# Nanobody substitutions against a VapC family toxin

The target is a VapC family toxin from a type II toxin-antitoxin system of an unclassified Daejeonella.

Target sequence: MASKIFLDANVILEYFLKREKQNESRAIFLQIQEGLVRGFTTSSVVQACGYFLIKSVGKETTREILLNMLRYITIIDCGHETVVLALNSIISDPEDAIQYHSALVNNIEFYITFDEDLIKYSASHLPIMTPDKFLNS

Starting nanobody, numbered sequentially along the chain: QVQLQESGGGLVEAGGSLRLSCLGSGLKDGGGNHGWFRQAPGKEREFVASIFIRFDKTNYADSVKGRFTISRDNAKNTVYLQMSSLKPEDTAVYYCAGGVYPSGAVWGQGTQVTVSS

This is the structural model for those sequences.
């Protein structure tokens, strides 16, 4: 099976809100759509994306964007024990800790984010990197 | 800029071996992975194998595990697919692909592999 990658909300929003680094996110989305890698995120990331997208393009367009994205990006999640383990980890931000540990228990191979604070927790068993770093590696 | 060219396809008897090559002029070592896909007549394109060179990580479709090996020769800018114990169901057009920035991916033209029984 092709490699599994996790997309953080900031990577998804960078693309759909046409932010400064949109082209990096777009390249990741295209690789997922082409089948070079398999893309994953969590339901809470989708909720966060929805909140910001609604403010920009309204609720009907947001629904269309998210449904279309979910045709090629798959939702993963985790259970109670994984959430407890995440909140006891060295990752201080609870949301970041939970997303990272959700990726771990779902055998994600690369965690993709623009969050430089989160990247500092990168490890060999689940590397954390920017889209640019991933695309150029 | 980036161009991929497959070679090494052909007609082979079941149980035989072939080595496919993917020459990547202008191909950079970025963009996640390089890989092989195949498409049999009347079927959708399917994943065969991939390699992330910088992470030394390979992935295979279940149908080819143990029979196919993906590798890369960085000096030659070439990705290989060594196919052995070939079966008639391996008959397909084989495409190589590379992740590139900013276009996402680039594909070769394909090379035909035909496995006779």
């Amino acid at each position: 099976m092709a490699s599994k990658i996790f997309l953080d909300a900031n990577v998804i929003l960078e693309y759909f809100l046409k932010r400064e680094k949109q082209n990096e996110s777009r390249a990741i989305f295209l690789q997922i759509q082409e089948g070079l890698v398999r893309g994953f995120t969590t339901s809470s990331v989708v909720q966060a994306c929805g909140y910001f997208l609604i403010k920009s393009v309204g609720k009907e367009t947001t629904r269309e964007i998210l449904l279309n994205m979910l045709r090629y990006i798959t939702i993963i999640d985790c259970g109670h024990e994984t959430v407890v383990l995440a909140l006891n980890s060295i990752i201080s931000d609870p949301e970041d800790a939970i997303q990272y540990h959700s990726a771990l228990v779902n055998n994600i191979e690369f965690y993709i984010t623009f969050d430089e604070d989160l990247i500092k927790y990168s490890a060999s068993h689940l590397p954390i990197m920017t889209p640019d770093k991933f695309l150029n590696s | 800029q980036v161009q991929l060219q497959e070679s090494g396809g052909g007609l082979v008897e079941a149980g035989g071996s072939l080595r496919l090559s993917c020459l990547g002029s202008g191909l950079k070592d970025g963009g996640g992975n390089h890989g092989w896909f195949r498409q049999a007549p009347g079927k959708e394109r399917e994943f065969v194998a991939s390699i992330f060179i910088r992470f030394d990580k390979t992935n295979y479709a279940d149908s080819v595990k143990g029979r196919f090996t993906i590798s890369r020769d960085n000096a030659k800018n070439t990705v290989y697919l060594q196919m052995s114990s070939l079966k008639p169901e391996d008959t397909a057009v084989y495409y190589c692909a590379g992740g590139v920035y900013p276009s996402g991916a680039v594909w070769g033209q394909g090379t035909q592999v035909t496995v006779s029984s």

All structures and binding changes described here are computational predictions, not experimental observations.

## Arg54→Lys

Arg54→Lys, in the nanobody's CDR2, is predicted to impair binding. Arginine rests against Ser137, the target's last residue, whereas the lysine variant cannot be placed on the target with confidence. Both are positively charged, so arginine's broad, flat tip may matter, though that is only an inference. The starting design remains the reference.

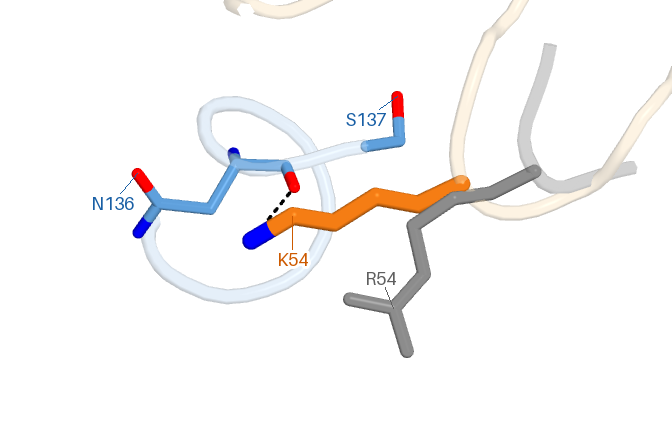
Arg54→Lys near target Asn136 and Ser137, with the old side chain in gray, the new one in orange and target residues in blue. Each close-up shows one of several predicted models, with close polar atoms joined by dashes; the description keeps to bonds found in a majority of the models.

## Asn59→His

Asn59→His, also in CDR2, is expected to help. Asparagine hydrogen-bonds to target Ser3. Histidine instead lies against the target's Ala2, Ser3 and Glu109, and hydrogen-bonds to Glu109. Its ring probably suits this spot because it offers both a packing surface and a polar nitrogen. This variant becomes the reference.

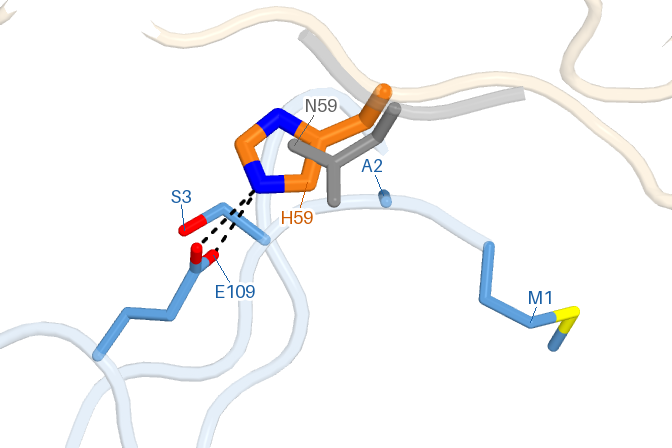
Asn59→His beside target Met1, Ala2, Ser3 and Glu109.

## Gly104→Trp

Gly104→Trp in CDR3 is predicted to impair binding severely. Glycine hydrogen-bonds through its backbone to target Gln31, and with tryptophan no reliable binding arrangement emerges. A backbone this close to the target may leave no room for a bulky ring. Gly104 stays.

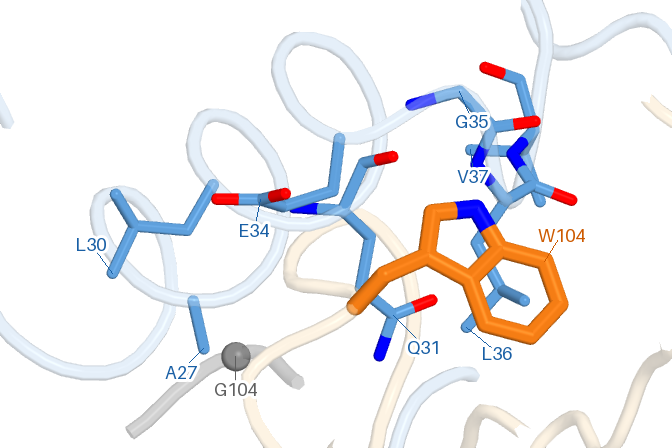
Gly104→Trp, overlaid on the earlier design's pose, with target residues including Leu30, Gln31, Glu34 and Leu36.

## Ala97→Leu

At the base of CDR3, Ala97→Leu is predicted to improve binding. Alanine only grazes target Leu36, while leucine reaches far enough to nestle against it. Better burial of that hydrophobic side chain is the likely benefit. The reference now carries His59 and Leu97.

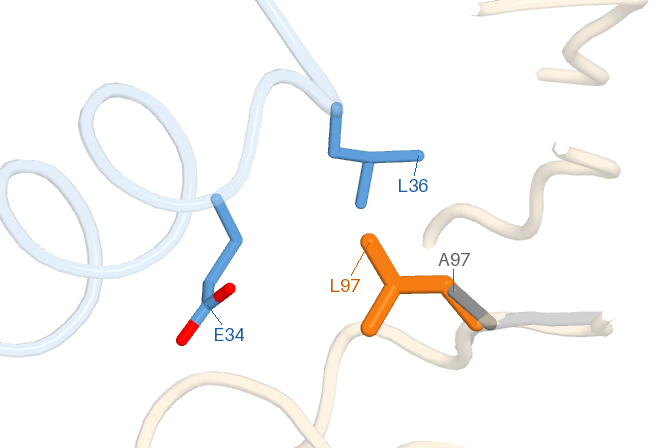
Ala97→Leu near target Glu34 and Leu36.

## His59→Leu

His59→Leu is expected to hurt. Leucine keeps the contact with target Ala2 but gives up Ser3 and Glu109, including the hydrogen bond its nonpolar side chain cannot make. Nanobody Tyr60 also loses its backbone bond to target Met1, and Phe37 leaves target Gly35. New CDR3 contacts with the target's Gln31 and Glu34 apparently fail to compensate, so His59 is kept.

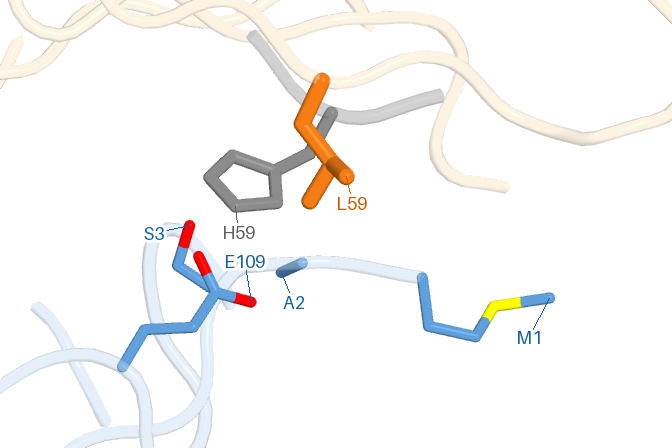
His59→Leu with target Met1, Ala2, Ser3 and Glu109.

## Phe52→Tyr

Phe52→Tyr in CDR2 leaves predicted binding about the same. Both rings sit against target Phe110 and Phe134. Tyrosine adds a hydrogen bond to the Phe134 backbone but loses touch with the target's Ser3 and Val37. Around the target's Asn136 and Ser137, nanobody Arg54 and Phe55 lose contacts while Tyr101 gains one. The changes seem to cancel, and the reference keeps Phe52.

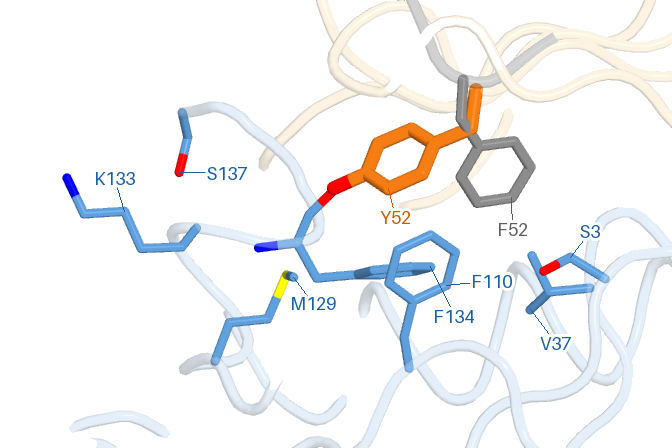
Phe52→Tyr among target residues including Ser3, Val37, Phe110 and Phe134.

## Asn33→Ser

Asn33→Ser in CDR1 is expected to hurt badly. Asparagine sits against target Leu36, while the shorter serine only skims Leu36 and Gln31. Both side chains are polar, which suggests that reach and shape are what serine lacks. Asn33 is retained.

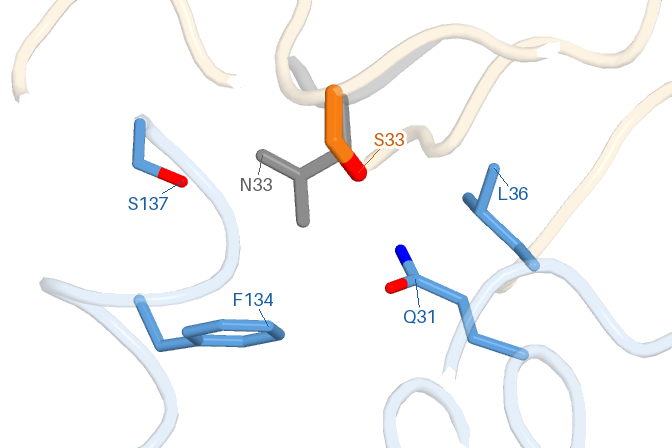
Asn33→Ser near target Gln31, Leu36, Phe134 and Ser137.

## Lys57→His

Little change in binding is predicted for Lys57→His in CDR2. In the reference, lysine leans on target Phe110; histidine hydrogen-bonds to the neighboring Glu109 instead. This looks like an even trade, and Lys57 stays.

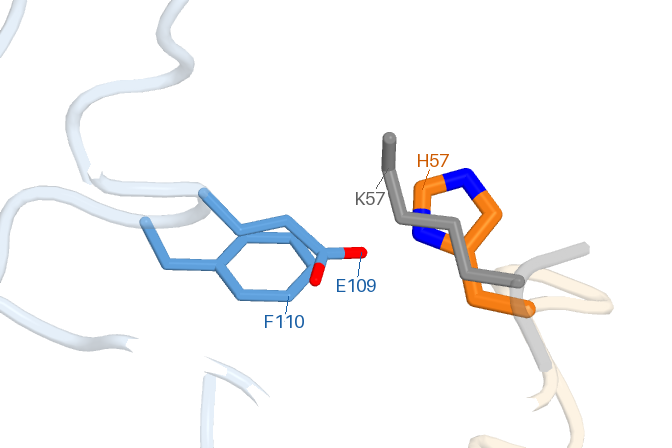
Lys57→His beside target Glu109 and Phe110.

## Val100→Gly

Val100→Gly in CDR3 is predicted to improve binding. Valine makes only glancing contact with target Gln31, and glycine is similarly distant from Gln31 and Leu135. Further along the loop, however, nanobody Ala105 gains contact with target Leu30. Removing a branched side chain may let CDR3 settle more comfortably against the target. Gly100 joins His59 and Leu97 in the reference.

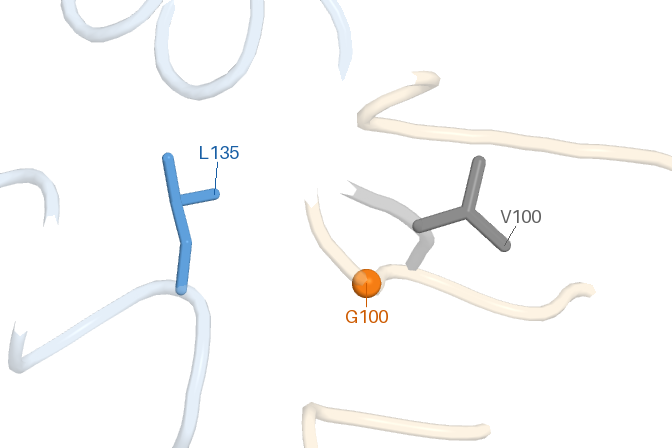
Val100→Gly near target Leu135.

## Gly32→Glu

A large loss of binding is predicted for Gly32→Glu in CDR1. Glycine lies at the fringe of the target's Leu135, Asn136 and Ser137, while glutamate just brushes Asn136. The whole nanobody shifts: its Asn33 and Phe37 come off target Leu36, and its Arg45 loses a salt bridge to target Glu34. A long, charged side chain seems hard to accommodate here, and the substitution is dropped.

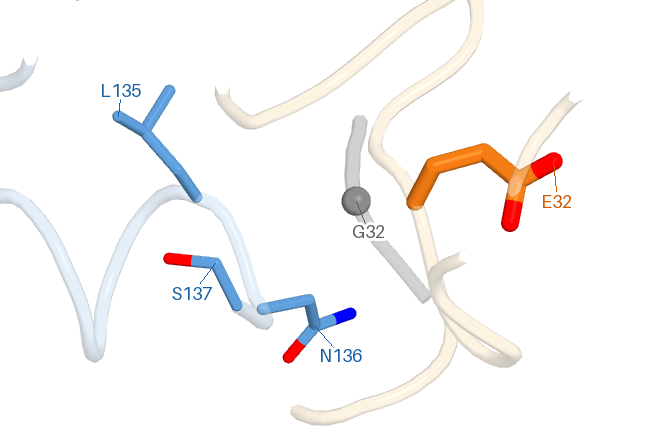
Gly32→Glu near target Leu135, Asn136 and Ser137.

## Gly32→Ala

Gly32→Ala is expected to hurt, though less than glutamate. Alanine stays loosely in touch with target Leu135 and Asn136, but not Ser137. The nanobody's Ile53 loses its backbone bond to Ser137 and the Arg45 salt bridge disappears, despite new contacts from its Asn33, Phe52 and Lys57. Since even a methyl group carries a cost, this position probably needs glycine's small size or backbone freedom. Gly32 remains.

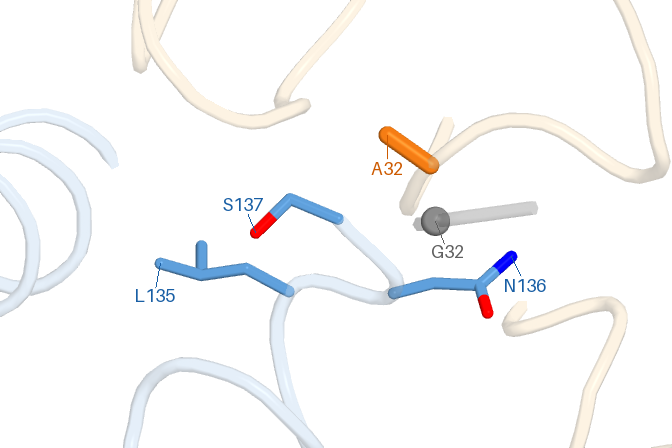
Gly32→Ala with target Leu135, Asn136 and Ser137.

## Asn33→Ser

Made in the reference that now includes Gly100, Asn33→Ser is again predicted to impair binding sharply. Serine once more falls short of the contact asparagine makes with target Leu36. Nanobody Phe37 also leaves Leu36, and the bonds from Arg45 to target Glu34 and from Ile53 to target Ser137 are lost, although Phe52 gains target Val37. Asn33 may help seat the surrounding interface, and it is kept.

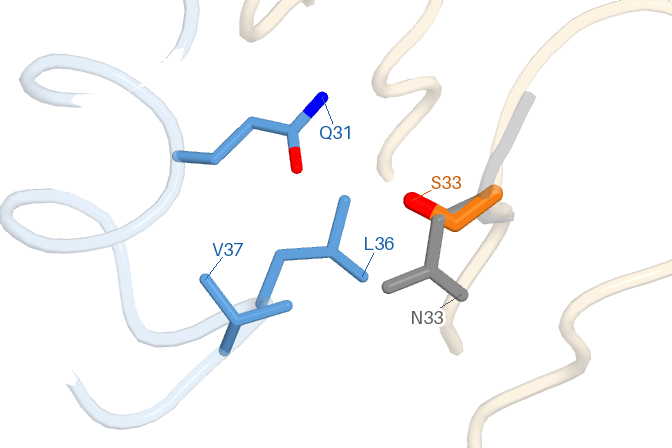
Asn33→Ser near target Gln31, Leu36 and Val37.

## Phe55→Gln

Phe55→Gln in CDR2 is expected to make little difference. Phenylalanine touches the target's Phe110, Met129 and Ser137, whereas glutamine keeps only Phe110. The other contacts apparently add little, so an aromatic ring seems optional here. The reference is unchanged.

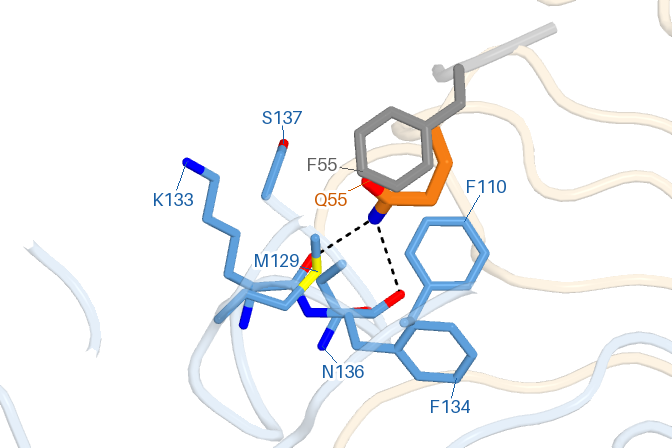
Phe55→Gln among target residues including Phe110, Met129 and Ser137.

## Gly100→Asp

Gly100→Asp is predicted to impair binding heavily. Glycine's faint contacts with target Gln31 and Leu135 give way to no lasting contact at all. Nanobody Asn33 leaves target Leu36 and His59 leaves target Ala2, while Phe52 and Lys57 gain contacts. With glycine ahead of valine and aspartate far behind glycine, the loop appears to prefer no side chain here, and may particularly dislike a negative one. Gly100 stays.

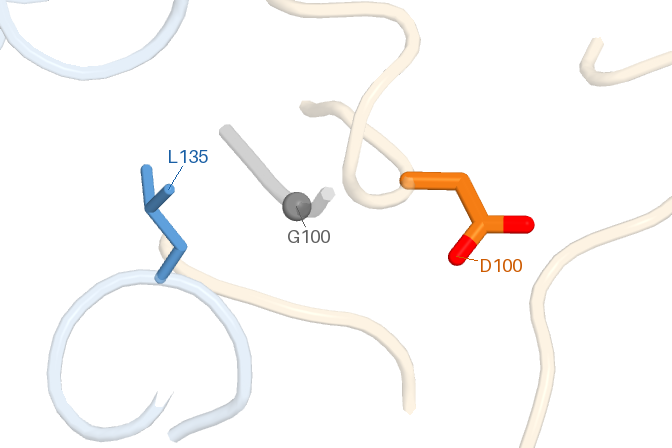
Gly100→Asp near target Leu135.

## Gly99→Ser

Gly99→Ser in CDR3 is expected to hurt a great deal. Glycine hardly reaches target Gln31 and Leu36, while serine presses against Gln31 and hydrogen-bonds to it. At the same time, nanobody Gly104 loses its backbone bond to Gln31. Serine may be displacing a better interaction, a reminder that a new hydrogen bond is not automatically a gain. The reference keeps Gly99.

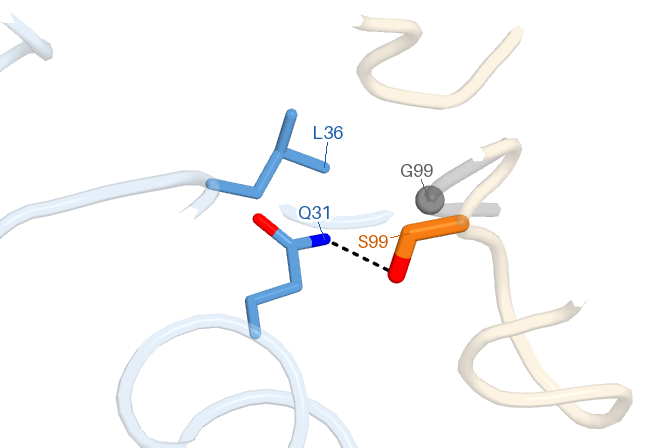
Gly99→Ser beside target Gln31 and Leu36.

## His59→Leu

Repeated with Gly100 present, His59→Leu is still predicted to impair binding. This time leucine preserves contact with both Ala2 and Ser3 of the target, but the hydrogen bond to Glu109 is gone. The nanobody also loses Tyr60's bond to target Met1, Arg54's bond to target Asn136 and Arg45's salt bridge. Both leucine variants suggest that packing alone is not enough here, so His59 stays.

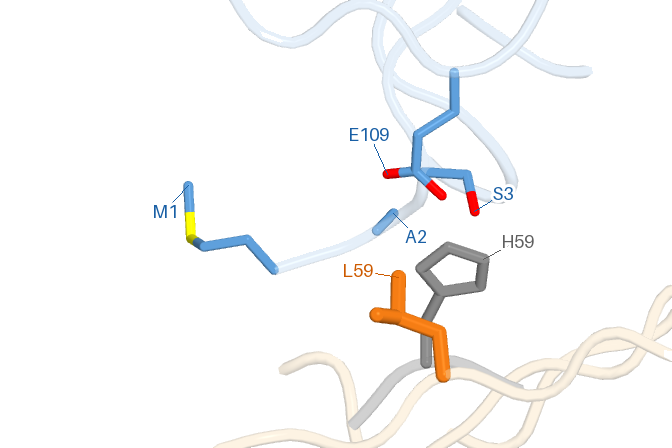
His59→Leu near target Met1, Ala2, Ser3 and Glu109.

## Lys28→Thr

Predicted binding is essentially unchanged by Lys28→Thr in CDR1. Neither residue makes a persistent contact with the target. Nanobody Ala105 loses target Leu30 and Arg45 loses its salt bridge to target Glu34, which suggests that neither contact is decisive alone. The substitution is not carried forward.

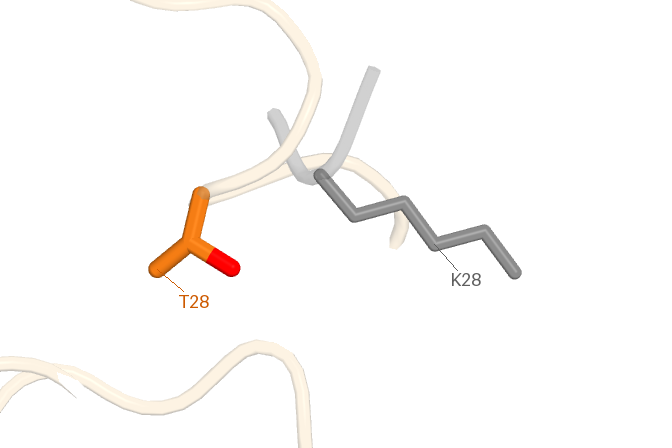
Lys28→Thr, with no target residue close enough to be drawn.

## Asn59→His + Ala97→Leu + Val100→Gly

The best design combines these three substitutions. It is predicted to bind far better than the starting nanobody, and its interface is modelled with confidence.

Final sequence: QVQLQESGGGLVEAGGSLRLSCLGSGLKDGGGNHGWFRQAPGKEREFVASIFIRFDKTHYADSVKGRFTISRDNAKNTVYLQMSSLKPEDTAVYYCLGGGYPSGAVWGQGTQVTVSS

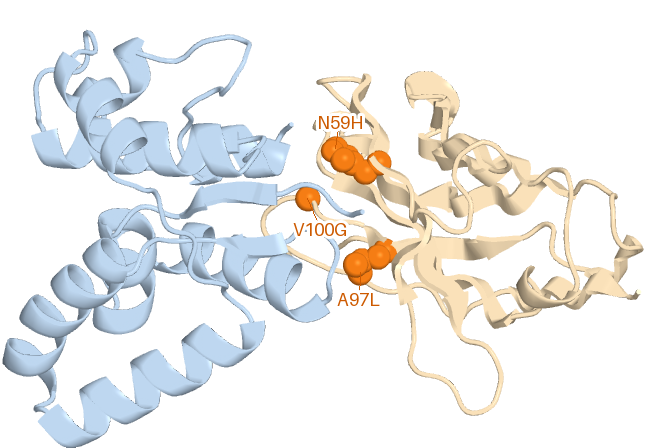
The final complex, with the target in pale blue, the nanobody in pale orange and side chains that differ from the start as orange spheres.

## What this target wants from a binder

The predictions favor close packing around target Leu36, supplied by the nanobody's Asn33, Phe37 and Leu97. Position 97 benefits from a hydrophobic side chain with reach, while shortening position 33 to serine is costly. Nearby, nanobody Arg45 and Trp107 make polar contacts with target Glu34, and the Gly104 backbone bonds to target Gln31.

At the target's N-terminus and Glu109, the predictions favor histidine at nanobody position 59, able both to pack and to hydrogen-bond, alongside Phe47 and the backbone of Tyr60. Position 52 accepts either phenylalanine or tyrosine against target Phe110 and Phe134, and arginine is preferred to lysine at position 54, beside the target's C-terminus. Positions 28, 55 and 57 tolerate the alternatives tried.

Finally, the predictions favor glycine at nanobody positions 32, 99, 100 and 104. Side chains are best avoided there, especially bulky or acidic ones, and even a small one that brings its own hydrogen bond can lower predicted binding.